# Designing a minibinder for a DUF1738 domain-containing protein

The target is a DUF1738 domain-containing protein from Chitinophagaceae.

Target sequence: MENQTGDTKKDVYAIVNQRIIDQLEIGTVPWLKPWTDAGLPKNLVSGKSYRGINIMLLGSMGYPDNSFLTFKQISDLKAKVKKGEKGHMVVFWSMVKNNQTQNTVESPDANSSTKKAMLRYYIVFNVSQCENIPERYLPSKERETKEIPTCEFVVENMPECPVIKHKEQKAYYSPSLDFVNMPKKKSLNSDSAYYSTLFHELVHSTGHEKRLNRQSLVKNEKFGSETYSLEELVAEIGTCYLQSLTGITSEFEQSSAYIQGWLQKLKNDKRFIFIASNQAQKAIDFMLNVKSVEEETQPQEQHL

Starting binder sequence: MARRYTPEERRRIMAQIEKVLERFEREGGNERKARQRFKFFARIFGFTLPPGLTAEEMARELRRQIDERS

Computed backbone of the complex, before any changes:
Amino acid sequence: MENQTGDTKKDVYAIVNQRIIDQLEIGTVPWLKPWTDAGLPKNLVSGKSYRGINIMLLGSMGYPDNSFLTFKQISDLKAKVKKGEKGHMVVFWSMVKNNQTQNTVESPDANSSTKKAMLRYYIVFNVSQCENIPERYLPSKERETKEIPTCEFVVENMPECPVIKHKEQKAYYSPSLDFVNMPKKKSLNSDSAYYSTLFHELVHSTGHEKRLNRQSLVKNEKFGSETYSLEELVAEIGTCYLQSLTGITSEFEQSSAYIQGWLQKLKNDKRFIFIASNQAQKAIDFMLNVKSVEEETQPQEQHL
Amino acid sequence: MARRYTPEERRRIMAQIEKVLERFEREGGNERKARQRFKFFARIFGFTLPPGLTAEEMARELRRQIDERS
């Protein structure tokens, strides 16, 4: 039965943002807990990985398996959701055209359409929440051990990679001079700690004019650094995604000040985490030398 | 379908395979590391590698698949 009464105007930005805020308020930082053992979340049937904010929404759930599917996909497999299990929201942008009525002929751009992106959601379940999933659809349990060679691959193959120096005991990216400084590798507790720190600075470097020309990087340099800036959140999220992809982890203890700082940002702007997550995904695509994809516009199964 | 690689895109992605092979030689033919790098490459770019290939066989197969998309 269609719901045409009173429940037609959910603010998906506010709902998703509140879920992130709720996690922060109980001390969980969803962009600092990579799921290296399970891998990045993906749809079981299509095999496609979730992107942007959806990585954070699904990856922070702590499931031992990274595969998700819709209720329709579960039903099509003759499986079912276990009693009492609660589904999880993922988002997509739906394109809506203006001026499709009889009055659209009055527009000077009669053949032109003004596209609006409306944020929508659908519900998915982890395979562990289901019964009777056919074994042929379960992901392989063969997972490569966490390997420093994949981190080296990322750095060696990044397009337009800035010069990486080891002249100081502080890690930073210089936007004006376009270089990264790192402590010497042996100064850090592990190779994983080194690459996690390096990835953070390399994510910043993707914002340089010669690369993605990200305005948050320019703004940060121009007006002085802000501890809880959009640019810093892009770097934090991007590092988490890279950790998950390469299979490294670096323990990070969250301070009360860290959590409170981000809480203030998210409470003041419901779109902030979406912008940061989208820009982080673009940064990672650049570093991996893959083509950027459009923001998710439709659920993966809607073509079925 | 998937868009074909431009000549520049092809050149860049082929160069990544060559970098893995150059490192393979510098590391004295370390099959384990080279194969891990090629498997990661395949995963990121959406290629499929048959099981049981050597590092050099993986490089040949990846070049073949890149050419199919060029």

All structures and effects described here are computed predictions, not laboratory measurements.

## 1. What does Gln36Ile do?

Gln36, in the binder's second helix, only grazes the target's Pro149 and Thr150.

Result: Predicted affinity rises, and this design becomes the parent for the next mutations. Ile36 rests against target Glu147 and Pro149. A branched hydrocarbon probably suits the nonpolar proline ring better than a polar amide does.

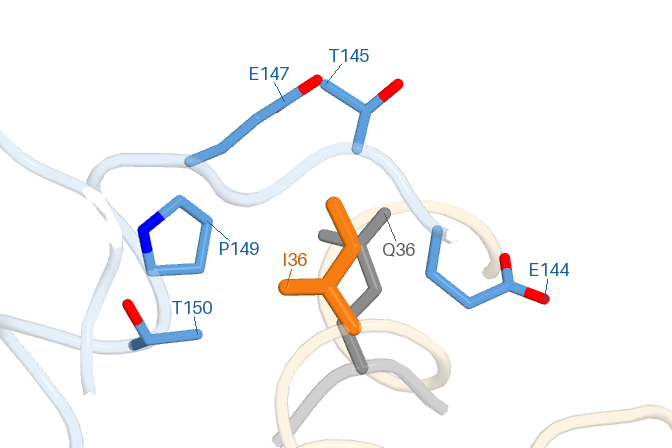
Gln36Ile near target Glu147, Pro149 and Thr150, with the old side chain in gray, the new one in orange and target residues in blue. Only one of the repeated predictions is pictured each time, with dashes for its possible hydrogen bonds; the description keeps to bonds found in a majority of the models.

## 2. How does Arg43Met affect the interface?

Binder Arg43, further along helix 2, hydrogen-bonds to the backbone of target Leu245.

Result: The mutation is predicted to be harmless but brings no gain, so the parent stays. Met43 loses the hydrogen bond and just brushes Leu245, while binder Glu9 draws against target Lys291. The bond appears to be dispensable.

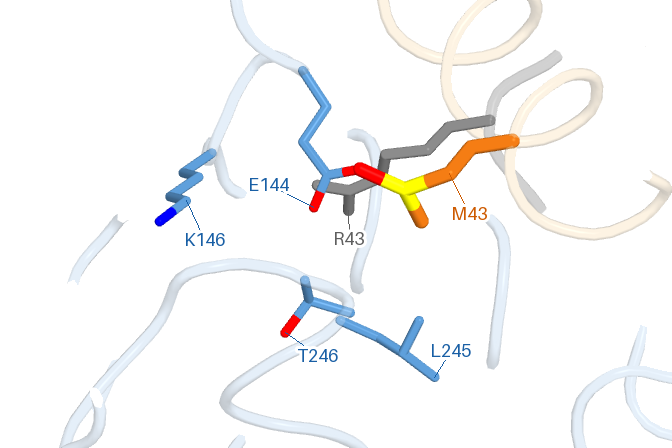
Arg43Met with target Glu144, Lys146, Leu245 and Thr246.

## 3. What happens with Arg12Tyr/Phe40Gln?

Arg12, in the binder's first helix, lightly touches target Asn289. Phe40, in helix 2, nestles among target Thr150, Phe153, Val154, Leu245 and Thr246.

Result: The pair is computed to be strongly unfavorable and is dropped. No reliable bound arrangement emerges. Placing a polar amide in a largely hydrophobic pocket is the likelier cause, although Tyr12 may contribute.

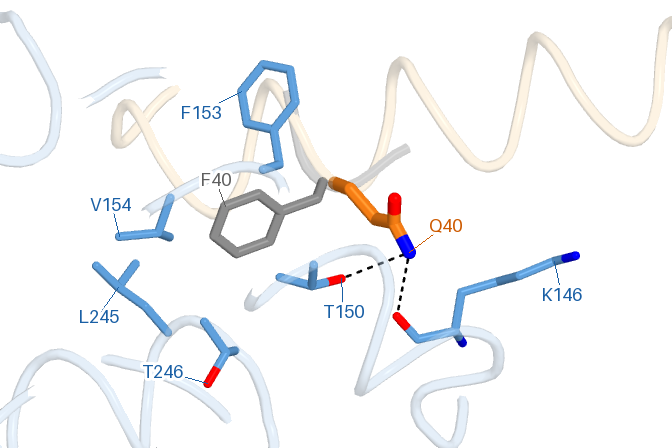
Phe40Gln with target Thr150, Phe153, Val154, Leu245 and Thr246.

## 4. What is the effect of Arg23Lys/Phe45Trp?

Binder Arg23, in helix 1, lies against target Glu152 and Glu156 and forms salt bridges with both. Phe45, in helix 2, contacts target Val290.

Result: Predicted affinity is about the same, and the parent is retained. Lys23 keeps both salt bridges, suggesting that either positive side chain can serve, and Trp45 still meets Val290. Elsewhere, binder Glu9, Arg12 and Gln16 gain contacts, while Phe41 loses target Phe153.

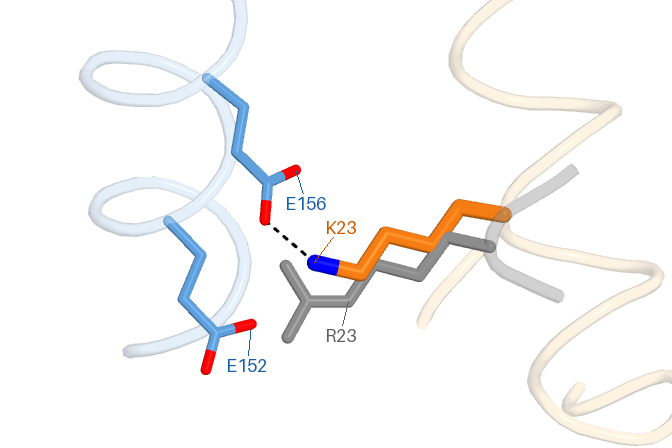
Arg23Lys with target Glu152 and Glu156.

## 5. Does Gly28Arg/Arg63Lys make a difference?

Gly28 lies in a binder loop and Arg63 in helix 3. Neither keeps up any contact with the target.

Result: The pair is computed to be neutral and is not carried forward. The new side chains do not engage the target either, which probably explains the lack of effect.

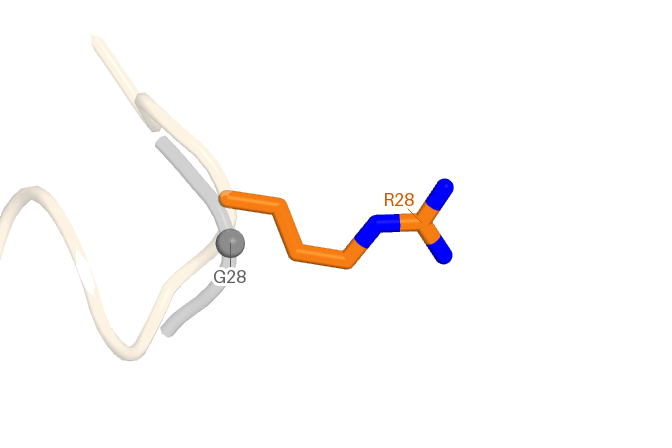
Gly28Arg, with no target residue near enough to be drawn.

## 6. What does Ile36Pro do in helix 2?

The parent's Ile36 sits against target Glu147 and Pro149.

Result: Predicted affinity falls, so isoleucine stays. Pro36 touches target Lys146 in place of those two residues, and binder Arg37 gains a hydrogen bond to the backbone of Pro149. The lost packing probably outweighs this, and proline, which has no backbone NH, may also strain the helix.

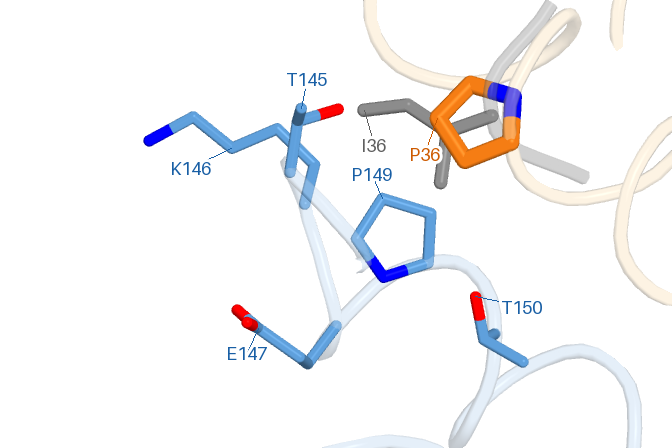
Ile36Pro with target Lys146, Glu147, Pro149 and Thr150.

## 7. How does Val20Leu fare?

Binder Val20, in helix 1, leans on the ring of target Phe153.

Result: This mutation is predicted to destabilize the complex and is set aside. Leu20 still reaches Phe153, but binder Lys19 loses its hydrogen bond to the backbone of target Glu156, and Arg23 no longer fits closely against Glu152 and Glu156. The longer side chain may nudge this part of the helix away from the target.

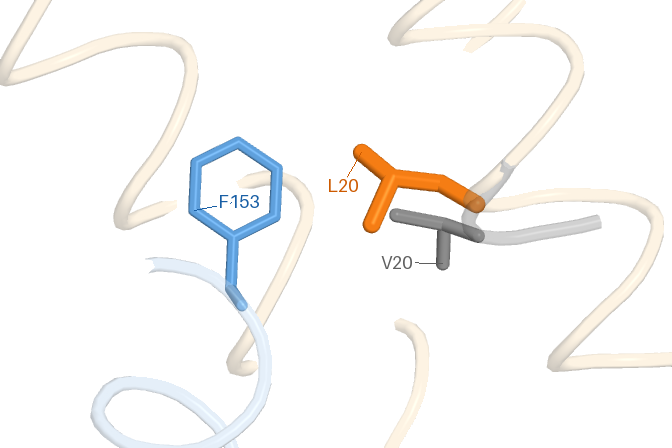
Val20Leu with target Phe153.

## 8. What follows from Gln16Thr/Arg43Leu?

Gln16, in the binder's first helix, contacts target Phe153 and Asn157. Arg43 donates its hydrogen bond to the backbone of target Leu245.

Result: Predicted affinity hardly moves, leaving the parent in place. Thr16 keeps both contacts and adds a hydrogen bond to Asn157. Leu43 only skims Leu245, and binder Ile44 picks up Phe153. Both replacements seem tolerated, though a gain from one could mask a loss from the other.

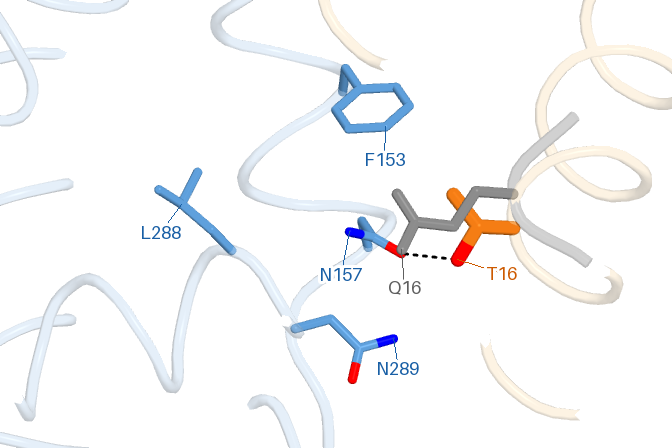
Gln16Thr with target Phe153, Asn157, Leu288 and Asn289.

## 9. What happens with Ile36Glu/Lys39Ser?

Both positions are in the binder's second helix. Ile36 covers target Glu147 and Pro149, whereas Lys39 has no lasting target partner.

Result: The pair is predicted to be very harmful and is discarded. The binder can no longer be placed on the target with confidence. Glu36 would trade a nonpolar contact for a negative charge near Glu147, and removing Lys39 makes the binder still less positive beside an acidic loop. Either change could contribute.

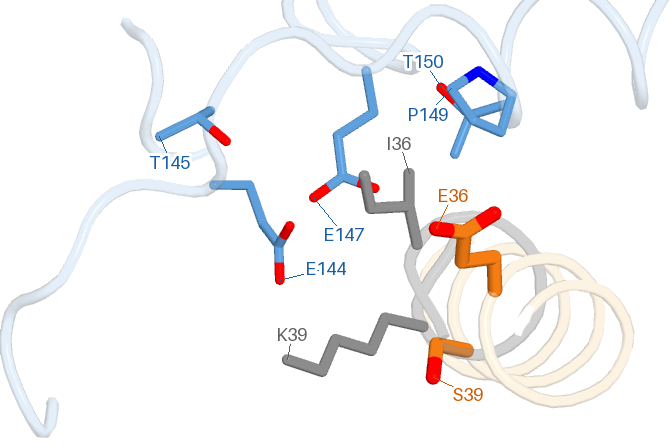
Ile36Glu/Lys39Ser with target Glu144, Glu147, Pro149 and Thr150.

## 10. What is the effect of Glu9Asp/Ile13Leu?

In the binder's first helix, Glu9 forms a salt bridge with target Lys291, while Ile13 makes no consistent contact with the target.

Result: The pair is computed to be favorable, and the design becomes the new parent. Asp9 keeps the salt bridge and also lies snugly against Lys291, while Leu13 stays off the interface. The shorter acid may fit better, or leucine may steady the helix, but the two effects cannot be separated.

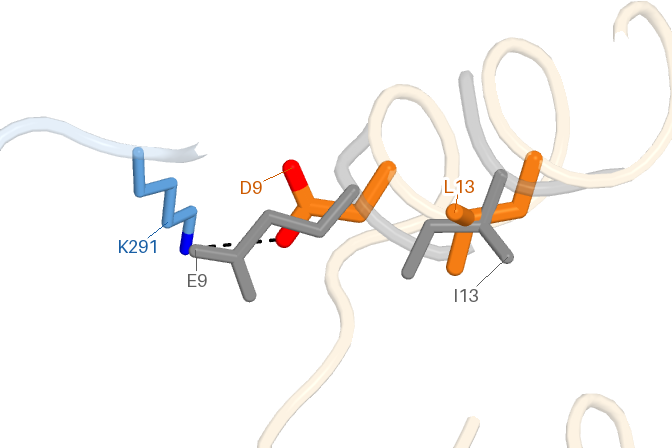
Glu9Asp/Ile13Leu with target Lys291.

## 11. How does Arg43Phe/Ile44Val affect the complex?

In the current parent, Arg43 forms a salt bridge with target Glu144 as well as its hydrogen bond to the Leu245 backbone. Its neighbor Ile44 presses against target Leu288.

Result: Predicted affinity falls, and neither mutation is kept. Phe43 lies against Leu245 but gives up both polar interactions, and the smaller Val44 only just reaches Leu288 and Val290. Since methionine is tolerated at position 43, the bulky ring or the looser packing at 44 seems a likelier cause than the lost charge alone.

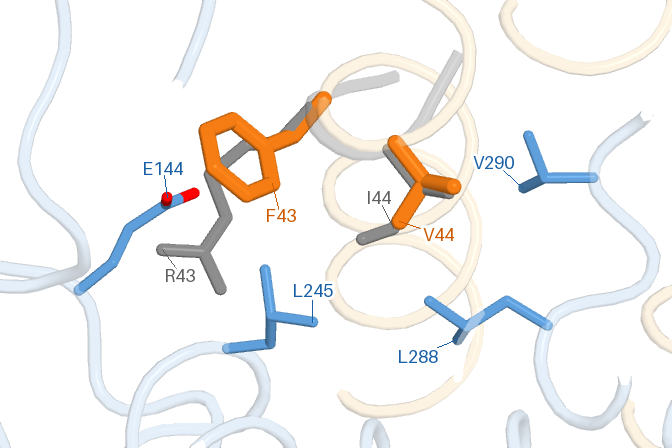
Arg43Phe/Ile44Val with target Glu144, Leu245, Leu288 and Val290.

## 12. What does Phe40Met do?

Binder Phe40 fills the pocket formed by target Thr150, Phe153, Val154, Leu245, Thr246 and Leu288.

Result: Predicted affinity falls sharply, so phenylalanine stays. Met40 retains Thr150, Phe153 and Leu245 but misses Val154, Thr246 and Leu288. Binder Gln16 and Arg23 also lose some packing, although Ile44 gains Phe153. Hydrophobicity alone appears insufficient, and the pocket probably needs the breadth and rigidity of the ring.

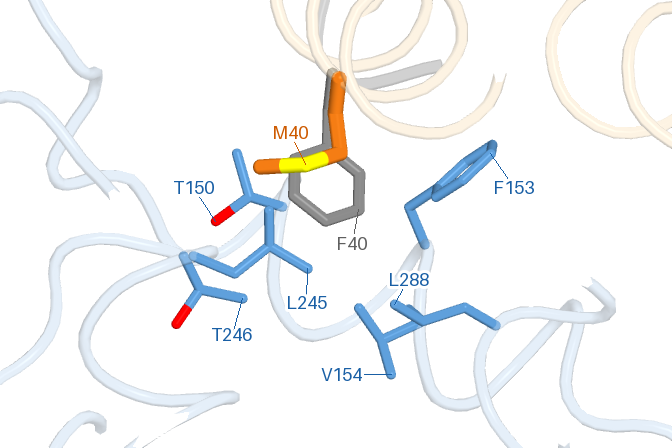
Phe40Met with target Thr150, Phe153, Val154, Leu245, Thr246 and Leu288.

## 13. How does Thr6Ser/Arg12His fare?

Thr6, in the loop before the binder's first helix, makes a glancing contact with target Lys291. Arg12 is similarly marginal against target Asn289.

Result: The pair is computed to be unfavorable, and the parent stands. His12 settles against Asn289 and hydrogen-bonds to it, but Ser6 drifts out of contact and binder Gln16 loses target Phe153. These mixed changes do not clearly explain the decline.

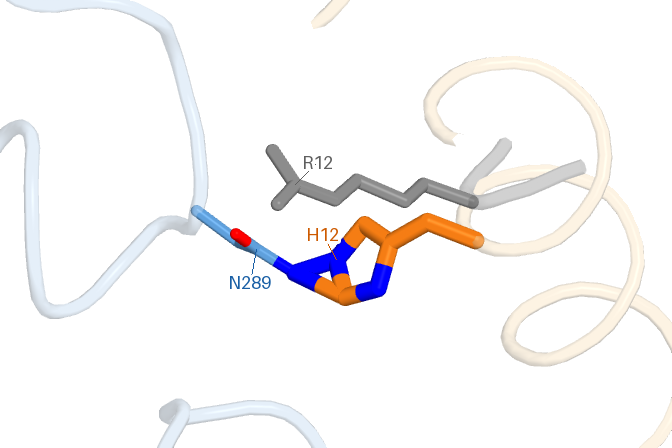
Arg12His with target Asn289.

## 14. What follows from Arg37Lys/Phe40Asp?

Binder Arg37, in helix 2, runs alongside target Pro149 and Phe153 and forms a salt bridge with Glu152. Phe40 occupies the adjacent hydrophobic pocket.

Result: The pair is predicted to destabilize the complex severely and is dropped. The prediction yields no dependable binding mode. Lys37 preserves the positive charge, so suspicion falls mainly on Asp40, since burying a small charged group among nonpolar residues is costly. That reading fits the other replacements of Phe40, though Lys37 is not tested alone.

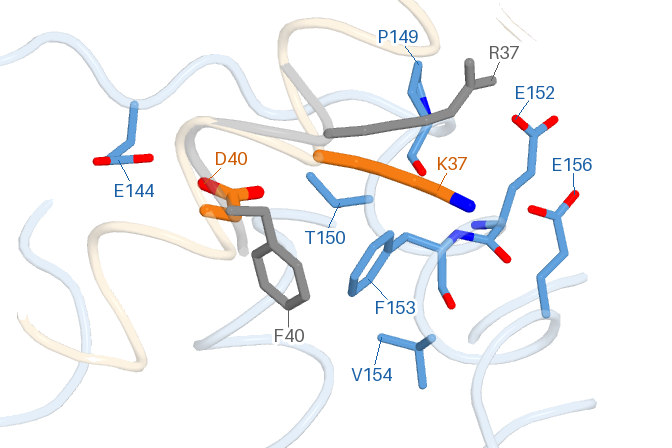
Arg37Lys/Phe40Asp overlaid on the parent's pose, with target Pro149, Thr150, Glu152, Phe153 and Val154.

## 15. What is the effect of Phe45His?

Phe45, in the binder's second helix, rests on Val290 in a target loop.

Result: Predicted affinity rises substantially, making this design the new parent. His45 keeps the Val290 contact, and binder Ile44 now reaches Val290 too. Binder Gln16 moves from target Phe153 to Asn289, lying against it and hydrogen-bonding to its backbone. The smaller, more polar ring may let the loop settle closer, which would fit the lack of gain from the design with the larger Trp45.

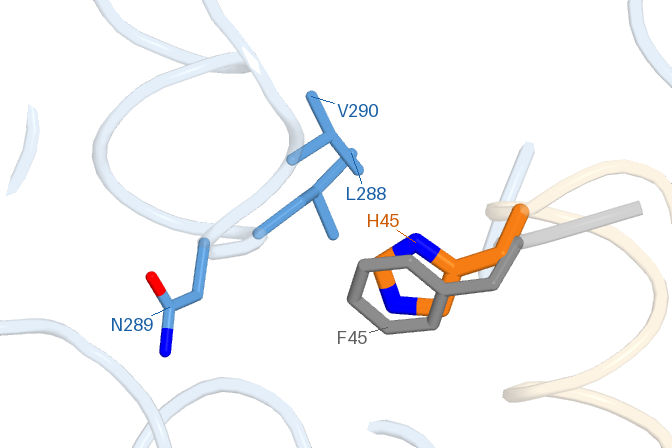
Phe45His with target Leu288, Asn289 and Val290.

## 16. What does Arg43Trp do?

In this parent, Arg43 has only a faint contact with target Leu245.

Result: The mutation is predicted to be harmful, so arginine remains. Trp43 makes fuller contact with Leu245, and the contacts alone do not account for the loss. Together with the Phe43 design, it suggests that bulky aromatic rings fit this site poorly.

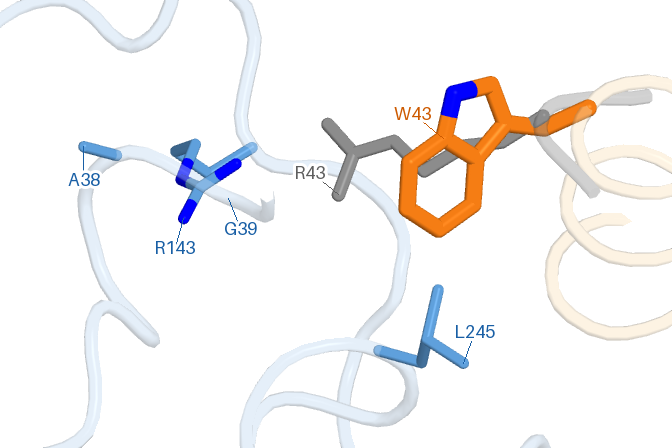
Arg43Trp with target Ala38, Gly39, Arg143 and Leu245.

## 17. What happens with Gln16Glu?

Binder Gln16 now sits against target Asn157 and Asn289 and hydrogen-bonds to the Asn289 backbone.

Result: Predicted affinity drops steeply, with no trustworthy placement of the binder, and the mutation is not kept. Glutamate has nearly the shape of glutamine, but it is charged and cannot donate a hydrogen bond to a backbone carbonyl. The site probably prefers a neutral polar group, consistent with the tolerated design containing Thr16.

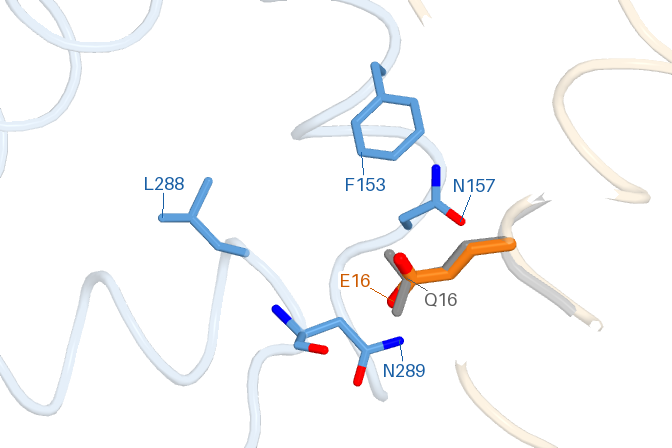
Gln16Glu overlaid on the parent's pose, with target Phe153, Asn157, Leu288 and Asn289.

## What does this target want from a binder?

The best design is Glu9Asp/Ile13Leu/Gln36Ile/Phe45His. Its interface is modelled with confidence, and its predicted affinity is far higher than that of the starting binder.

Final binder sequence: MARRYTPEDRRRLMAQIEKVLERFEREGGNERKARIRFKFFARIHGFTLPPGLTAEEMARELRRQIDERS

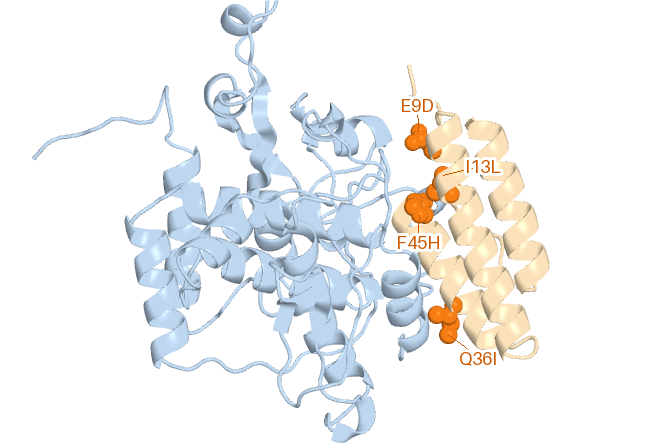
The whole final complex, with the target in pale blue, the binder in pale orange and the side chains that differ from the start as orange spheres.

The predictions favor a hydrophobic center built on binder Phe40, which fills the pocket beside target Phe153, Val154 and Leu245. Around it they favor branched nonpolar side chains in the binder: Ile36 on target Pro149, the compact Val20 on Phe153, and probably Ile44 on Leu288 and Val290.

Along the target's Asn289 to Lys291 loop, the preferred binder residues are more polar: histidine at 45, a neutral hydrogen-bond donor at 16 and an acid at 9, with Asp9 favored in combination with Leu13. Positive side chains at binder positions 23 and 37 complement target Glu152, with 23 also reaching Glu156.

The predictions argue against replacing Phe40 with a slimmer or polar residue, lengthening Val20, or using proline at 36, an acid at 16 or tryptophan at 43. Glutamate at 36 and phenylalanine at 43 also look unfavorable, although each appears only alongside another mutation.